Designing a nanobody against a Flavobacteriales plasmid stabilization protein

The site on this plasmid stabilization protein mixes two kinds of chemistry. Its helices and an adjoining strand offer nonpolar side chains, but acidic groups lie among them. A binder has to cover the greasy surface without burying a carboxylate that has no partner to replace the water it loses.

Target sequence: MGYKLQISEAADSDITHAIAYYEHIRKGLSIDFELCLEEGYADILRTPLGYQYRYEEVRVKFIRRFPFGIHYLVEGTDIYVLSVFHTSQNPKKWTNRLSSE

Starting nanobody: QVQLQESGGGLVQAGGSLRLSCAASERIFRRFSLGWFRQAPGREREFLAQITFKAGVTYYAESVKDRTTISRDNAKNTVYLEMNNLNADDTGIYFCAANQRTYLRGEEAYEYWGQGTQVTVSS

The predicted pose of the binder on its target:
């Protein structure tokens, strides 16, 4: 009930790129992507520790309908979203973001 | 039919604080992210803050983030903007707006706008 979710600049950029991609495929599809992403964030806030680790304390919540995962850390009551990656993307891209802190 | 209605504006002394309210229709509050903009005389509208409709993720303009808070009350279908340490540059009309594109924050993404509420900061 007291968790705060923050989206990193890198994750915000990931989201913007995904939106542009889906808008190119079909007008309006990016809106559906945004809704599924918002649902994913709400799910994380409800159960921040309920989703599976993938690497170095990073948890992943896969969103509905779209092949994307929200990669995040939980520290105390803070949730830090590191990336929003297509499920086929190389995990090493987000490990670099961990080292930049 | 009123979809967004601001309240809480008025005259405030420099160094003081404001707390604005935006009452939204249930349809807007449930489906749209809500944000605040302001417009000083002779200037373009300036984004201040946004809160997303379900997860409550907040975004702030860099110029005001250290003294501004946006929050939502789901029971009252209302979003609040609190701003501290006001100065004369904060004078303007403050607008509540609804954004269907939750993760695109350009002014053009905001489809519904309130009438605006005047805030005047006296020195």
């Amino acid at each position: 009930m007291g968790y705060k979710l923050q989206i990193s600049e890198a994750a915000d950029s990931d989201i913007t790129h995904a939106i542009a991609y889906y808008e190119h495929i079909r007008k309006g599809l990016s809106i559906d992507f945004e809704l599924c992403l918002e649902e994913g964030y709400a799910d994380i806030l409800r159960t921040p520790l309920g989703y599976q680790y993938r690497y170095e304390e990073v948890r992943v919540k896969f969103i509905r309908r779209f092949p994307f995962g929200i990669h995040y850390l939980v520290e105390g009551t803070d949730i830090y979203v590191l990336s929003v990656f297509h499920t086929s993307q190389n995990p090493k891209k987000w490990t670099n973001r961990l080292s930049s802190e | 039919q009123v979809q967004l209605q601001e309240s809480g504006g008025g005259l405030v002394q420099a160094g003081g604080s404001l707390r604005l309210s935006c009452a939204a229709s249930e349809r807007i509050f449930r489906r749209f992210s809500l944000g605040w903009f302001r417009q000083a005389p002779g200037r373009e509208r300036e984004f201040l803050a946004q809160i997303t409709f379900k997860a409550g993720v907040t975004y702030y303009a860099e110029s005001v983030k250290d003294r501004t808070t946006i929050s939502r009350d789901n029971a009252k279908n209302t979003v609040y903007l609190e701003m501290n340490n006001l100065n004369a540059d904060d004078t303007g009309i403050y607008f509540c707006a609804a954004n269907q594109r939750t993760y695109l924050r350009g002014e053009e993404a905001y489809e519904y706008w309130g009438q605006g509420t005047q805030v005047t900061v006296s020195s």

Numbering runs sequentially along each chain, with no antibody scheme. Every target residue discussed is numbered 45 or lower, and every binder residue 52 or higher. The binder uses CDR2 (here positions 52 to 59) and CDR3 (99 to 109). All structures and outcomes come from computational prediction, and real binding may differ. Each mutant is built on and compared with the best design so far, called the reference, which at first is the starting nanobody.

1. T52V+R105K. In CDR2, T52 hydrogen-bonds to target E38, and in CDR3, R105 forms a salt bridge with target D12. Relative to the reference, the pair is predicted to strongly disfavor complex formation. The mutant cannot be placed reliably on the target. Valine lacks threonine's hydroxyl, and lysine keeps the charge but not arginine's reach or broad hydrogen-bonding tip, so either edit could be responsible.

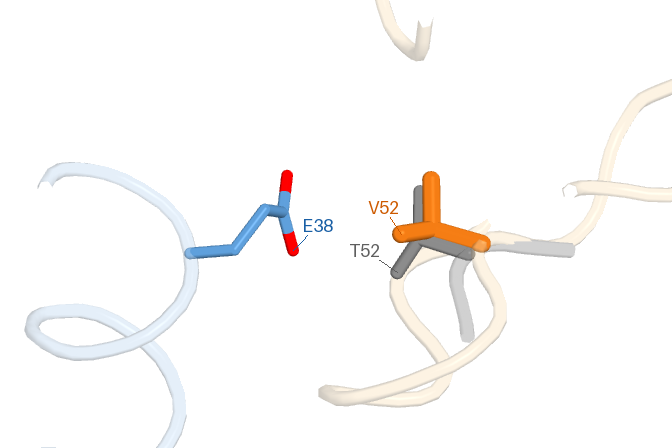
T52V beside target E38, with the old side chain gray, the new one orange and target residues blue, as in all close-ups. Throughout, dashed lines are the polar contacts of just the one model drawn; some don't hold up in repeat predictions, and the text doesn't count them.

2. K54R+L104P. K54 lies against target E38 and A42 and bonds to E38 through its backbone, while L104 touches I19. These edits yield a looser predicted binder. R54 keeps only a side-chain contact with E38, P104 makes no lasting contact, and binder Y103 loses its hydrogen bond to E38 and its packing against E34 and L37. Proline may distort CDR3, though the arginine could also contribute.

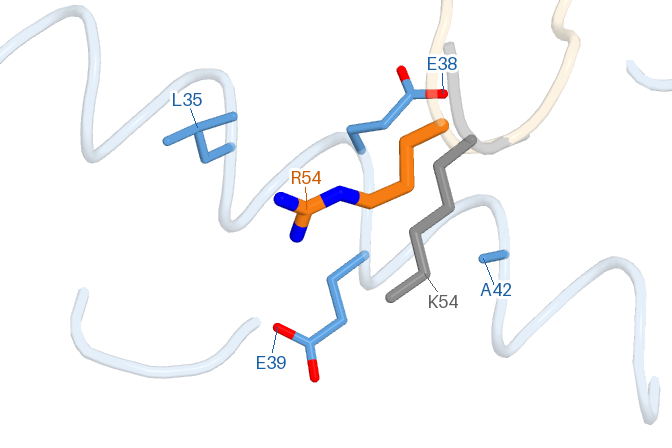
K54R with target L35, E38, E39 and A42.

3. K54R+Y59F+Y103G. K54 meets target E38 and A42, and Y59 only grazes I7 and D12. Y103 lies among I15, E34, L37 and Y41, hydrogen-bonding to E38 and, by its backbone, to E34. Together the edits severely impair predicted binding, and no dependable pose emerges. Glycine removes a broadly engaged ring and loosens the loop, which makes Y103G the likeliest cause of the three.

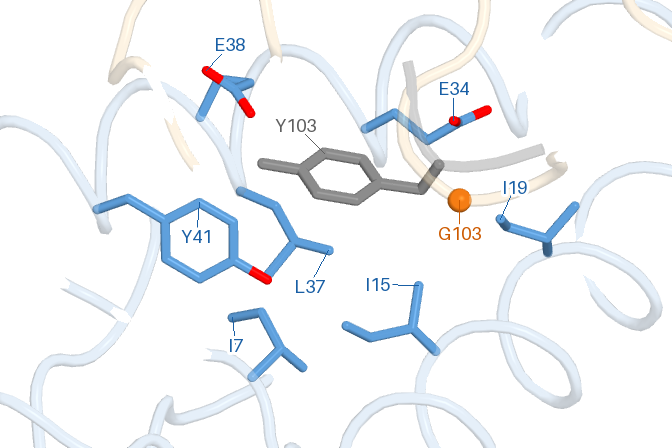
Y103G with target residues including I15, E34, L37, E38 and Y41.

4. T52Y+V57F+Y59N. T52 bonds to target E38, V57 sits against L5, I7 and Y41, and Y59 brushes I7 and D12. In the model, this combination strongly disfavors the complex, whose geometry becomes uncertain. Two small side chains have become aromatic rings, so crowding between CDR2 and the target is a plausible explanation.

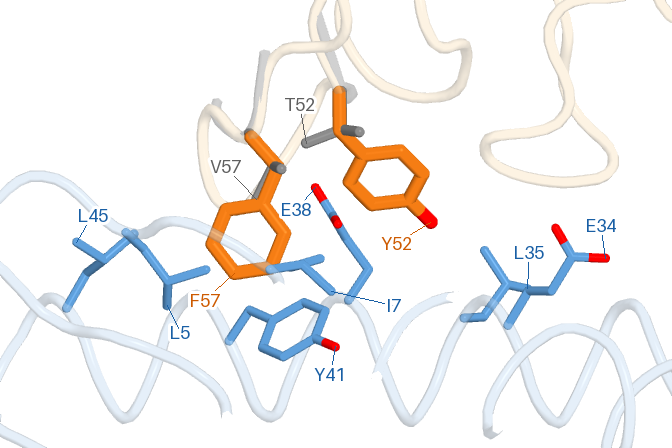
V57F and T52Y, overlaid on the reference pose, near target L5, I7, E38 and Y41.

5. K54I+A55I+R101N. The backbones of K54 and A55 both bond to target E38; both residues touch A42, and A55 also meets Y41. R101 bonds to S30, rests on I31 and pairs with E34. The mutant is expected to be a much looser binder, with no trustworthy pose. Asparagine cannot make the salt bridge, and isoleucine may be too bulky at 55, but the effects cannot be separated.

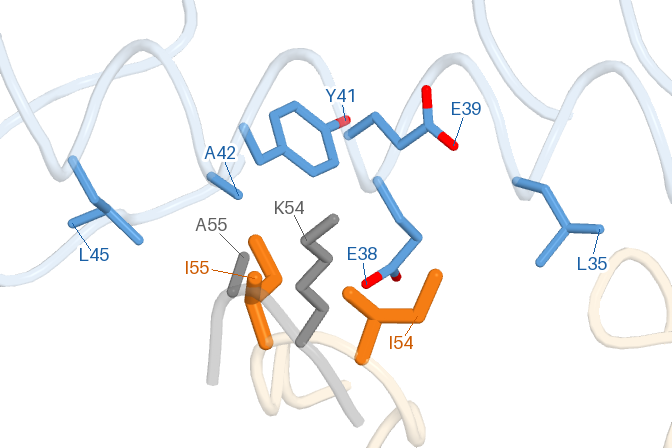
A55I and K54I near target E38, E39, Y41 and A42.

6. K54M+R105D. K54 contacts target E38 and A42, and R105 pairs with D12. Introducing both edits greatly impairs modelled binding, and the nanobody finds no well-defined position. Methionine is close to lysine in shape, whereas aspartate would face D12 with a like charge. The charge reversal is therefore the stronger suspect.

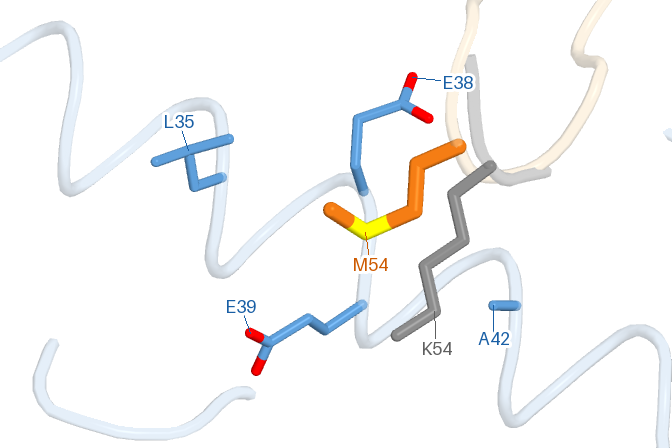
K54M with target L35, E38, E39 and A42.

7. T52Y+K54R+Y59N. T52 and the K54 backbone both bond to target E38, while Y59 lies at the fringe, near I7 and D12. Complex formation is predicted to be far less favorable, and the pose is unresolved. This mutant shares T52Y+Y59N with mutant 4 but keeps V57, so V57F is not needed for such a loss. A tyrosine at 52 may not fit beside E38.

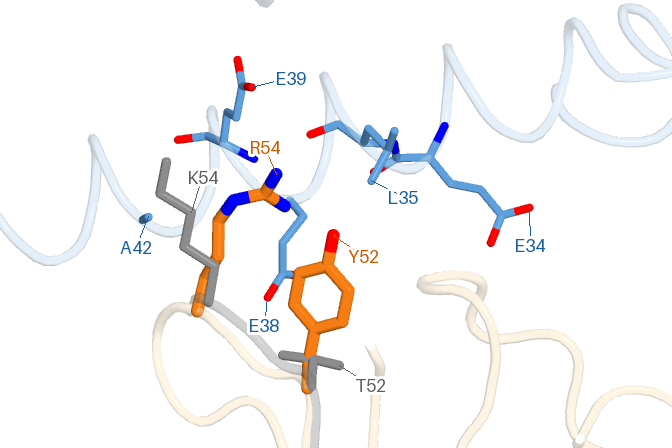
K54R and T52Y, overlaid on the reference pose, near target E34, L35, E38 and A42.

8. K54L+T102S. K54 lies over target E38 and A42, and T102 bonds to E34 through its backbone. The pair yields a much tighter predicted binder. Both backbone bonds survive, L54 adds contact with E39, and binder R101 now also packs against E34. Leucine may cover the nonpolar stems of the glutamates at less cost than a flexible, well-hydrated lysine, and serine may ease the fit of CDR3. Neither edit is tested alone, and both go forward in the new reference.

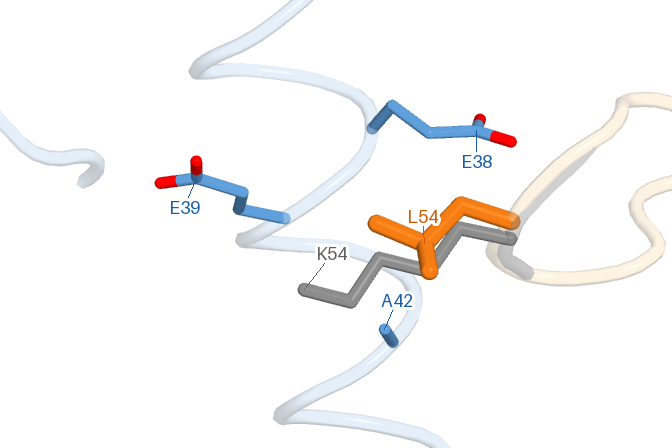
K54L with target E38, E39 and A42.

9. V57F+Y103D. V57 touches target L5, I7 and Y41. Y103 rests among I15, E34, L37, E38 and Y41, with a hydrogen bond to E38. The edits sharply impair predicted binding and leave no credible pose. Aspartate would bring a negative charge to a partly nonpolar patch flanked by glutamates, and phenylalanine may overfill valine's space.

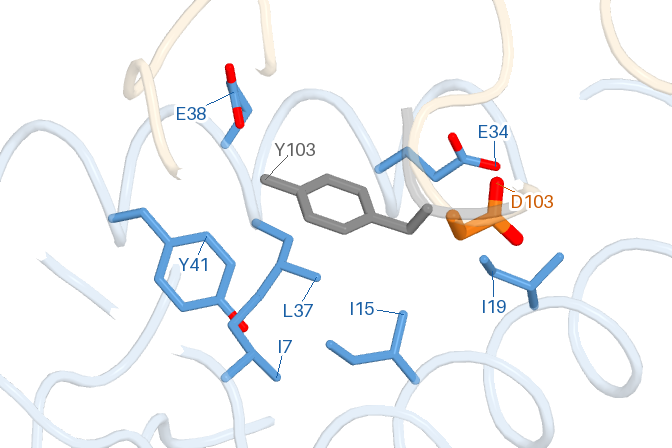
Y103D, overlaid on the reference pose, among target I15, E34, L37, E38 and Y41.

10. F53W+S102G+Y103F. F53 touches target L35 and E38, the S102 backbone bonds to E34, and Y103 spans I15, E34, L37, E38 and Y41. This set is computed to strongly disfavor the complex. W53 and G102 keep the old contacts, but F103 now packs only against I15 and I19, with a backbone bond to E34, and binder L104 loses I19. CDR3 appears to have shifted, perhaps because a flexible glycine next to a ring that has lost its hydroxyl leaves the loop poorly held.

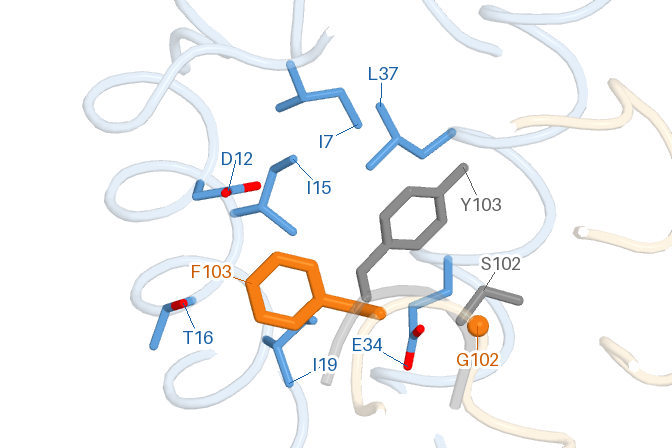
Y103F and S102G with target residues including I15, I19, E34 and L37.

11. L54F+Y59I. L54 covers target E38, E39 and A42 and bonds to E38 by its backbone; Y59 now touches I7. The result is a looser predicted binder. I59 still reaches I7, but F54 gives up the backbone bond and E39, and neighboring F53 loses E38. New contacts from T52 to E38 and Y103 to I7 apparently do not compensate. The rigid ring may push CDR2 out of its bonding geometry.

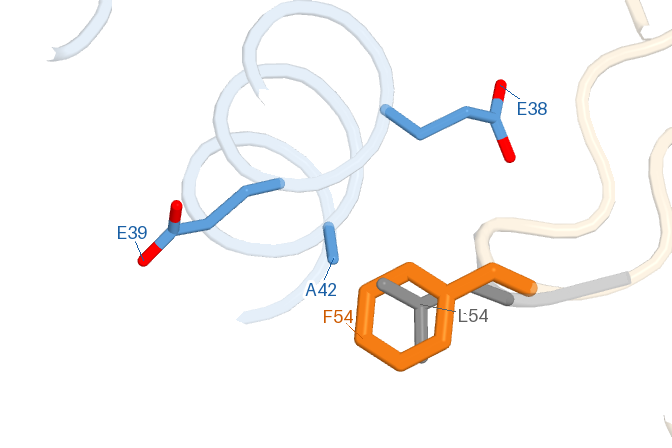
L54F with target E38, E39 and A42.

12. F53W+N99S+A109Y. F53 lies against target L35 and E38, whereas N99 and A109 make no persistent target contact. These edits improve predicted binding. W53 touches only L35, S99 and Y109 stay off the target, and T52 and S102 both gain packing against E38. The contacts do not show which edit helps, and an indirect effect on loop shape is possible. F53W is evidently tolerable here, which points to the CDR3 edits in mutant 10. All three edits pass into the new reference.

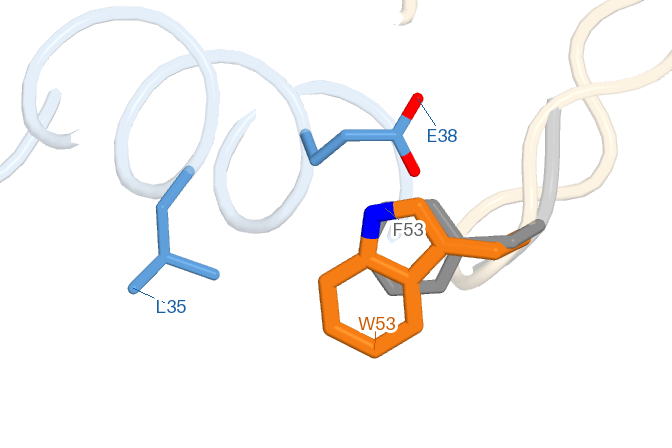
F53W with target L35 and E38.

13. L54H+Y103N+R105N. L54 now touches target E38 and E39 and retains its backbone bond, Y103 occupies the patch between I15 and Y41, and R105 pairs with D12. The model strongly disfavors this complex and offers no reliable arrangement for it. CDR3 loses both its aromatic ring and a salt bridge, which could well suffice whatever histidine does at 54.

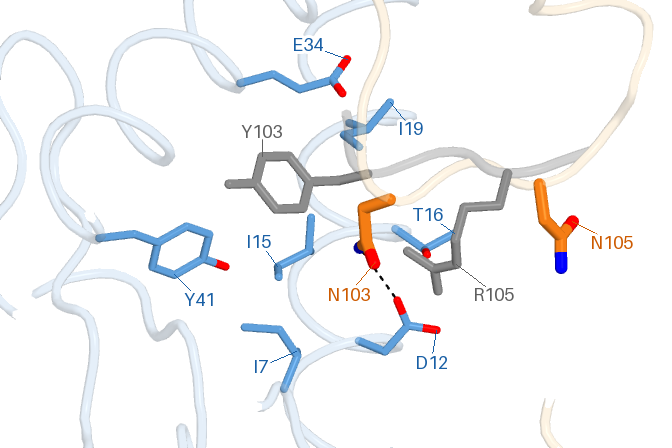
Y103N and R105N with target residues including D12, I15, E34 and Y41.

14. L54I+Y103F. L54 contacts target E38 and E39. Y103 packs against I15, E34, L37, E38 and Y41, and its hydrogen bonds go to E34 and E38. The pair yields a binder predicted to be about equivalent to the reference. I54 keeps the backbone bond but loses E39. F103 keeps the packing and the backbone bond to E34, and although its bond to E38 is gone, S102 now supplies one. The ring thus seems to matter more than the hydroxyl, and the substitute bond is one that glycine's side chain could not offer in mutant 10. The edits are not kept.

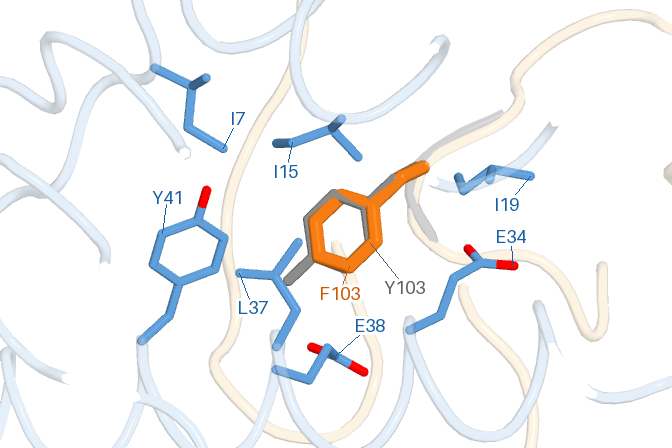
Y103F with target residues including I15, E34, L37, E38 and Y41.

15. L54V+R105N. L54 lies on target E38 and E39, and R105 forms the salt bridge to D12. Expected binding is heavily impaired, and the pose cannot be trusted. Because the similarly branched isoleucine is tolerated at 54 in mutant 14, the lost salt bridge is the more probable cause, although valine's smaller surface may add to it.

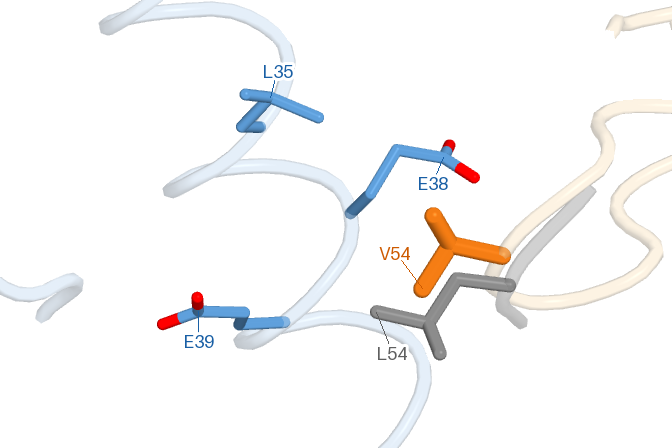
L54V with target L35, E38 and E39.

16. T52N+S102R+R105H. T52 bonds to and touches target E38, S102 touches E38 and bonds to E34 by its backbone, and R105 pairs with D12. The trio is predicted to strongly disfavor complex formation. N52 still bonds to E38 and R102 lies against both glutamates, but H105 has no stable target contact. The backbone bonds from L54 to E38 and Y103 to E34 also disappear. Adding a positive charge near acidic residues apparently cannot offset these losses.

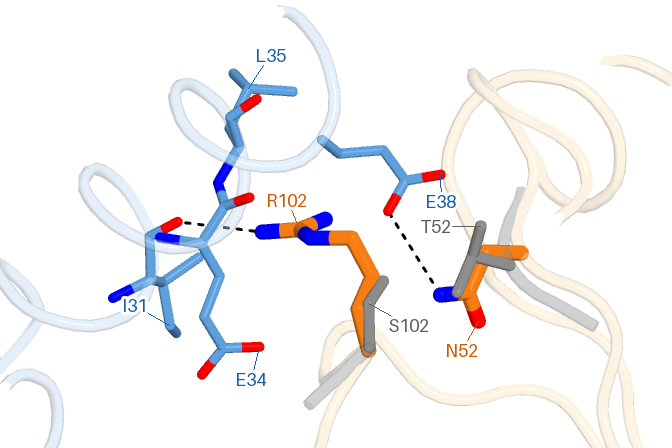
S102R and T52N with target I31, E34, L35 and E38.

17. T52H+W53K+R105Y. T52 engages target E38, W53 covers L35, and R105 pairs with D12. This mutant is a far looser binder in the prediction. H52 keeps its contacts with E38, K53 disengages, and Y105 touches D12 with a hydrogen bond in place of the salt bridge. Binder T58 gains hydrogen bonds to the backbone of L5 and I7, while L54 and A55 lose theirs to E38. CDR2 seems to slide toward the target strand, a poor trade for its hold on the helix.

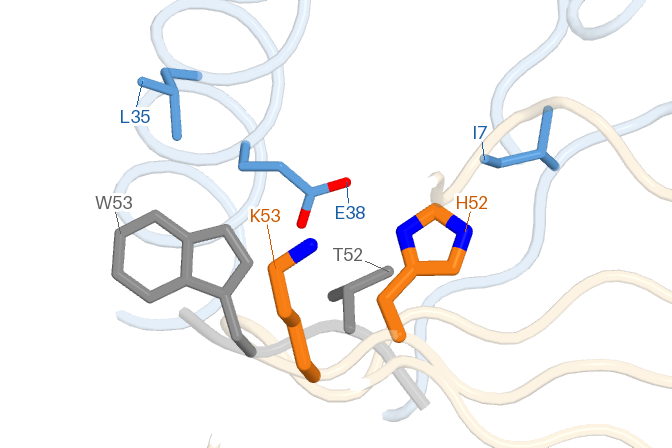
T52H and W53K with target I7, L35 and E38.

18. L54F+Y59R+R101V. L54 meets target E38 and E39, Y59 touches I7, and R101 engages S30, I31 and E34. The edits badly impair predicted binding, leaving the pose undetermined. Valine can replace neither the salt bridge nor the hydrogen bond of R101, arginine is an unlikely partner for nonpolar I7, and L54F also accompanies the decline in mutant 11. All three may contribute.

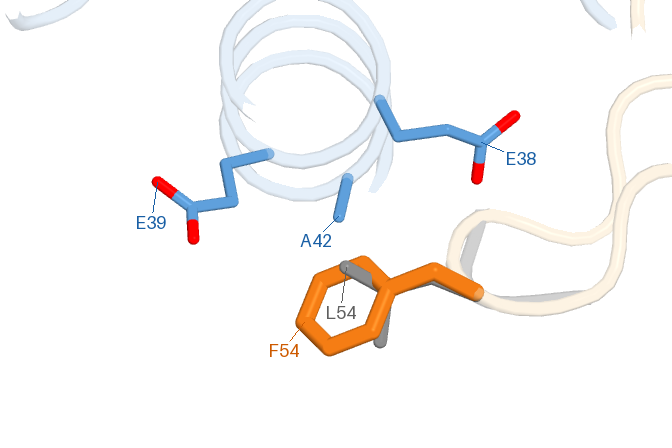
L54F, overlaid on the reference pose, with target E38, E39 and A42.

The best design is mutant 12, which carries F53W+K54L+N99S+T102S+A109Y. It is predicted to bind far better than the starting nanobody, and its interface is modelled with confidence.

Final sequence: QVQLQESGGGLVQAGGSLRLSCAASERIFRRFSLGWFRQAPGREREFLAQITWLAGVTYYAESVKDRTTISRDNAKNTVYLEMNNLNADDTGIYFCAASQRSYLRGEEYYEYWGQGTQVTVSS

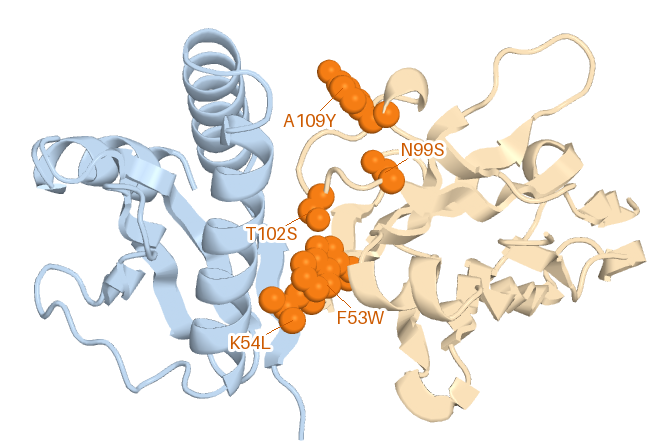
The whole final complex, with the target pale blue, the binder pale orange and side chains that differ from the start as orange spheres.

The predictions favor a binder that surrounds target E38 with hydrogen bonds, from a small hydroxyl side chain at 52, the backbone at 54 and 55, and tyrosine at 103. They also favor arginine at 101 for target E34 and at 105 for target D12. Every mutant that alters 52, 101 or 105 fares much worse, though always with other edits present.

For the nonpolar surface, the models prefer an aromatic ring at 103, against target I15, L37 and Y41, and another at 53, over L35. Phenylalanine can serve at 103 when serine at 102 bonds to E38. Position 54 suits leucine, or perhaps isoleucine, while small A55, compact V57 and L104 cover target A42, the L5 and I7 strand, and I19, respectively. The changes to avoid, as far as these combined edits reveal, are added bulk at 52, 55 or 57, phenylalanine at 54, acidic residues at 103 or 105, and glycine or proline in the contacting stretch of CDR3.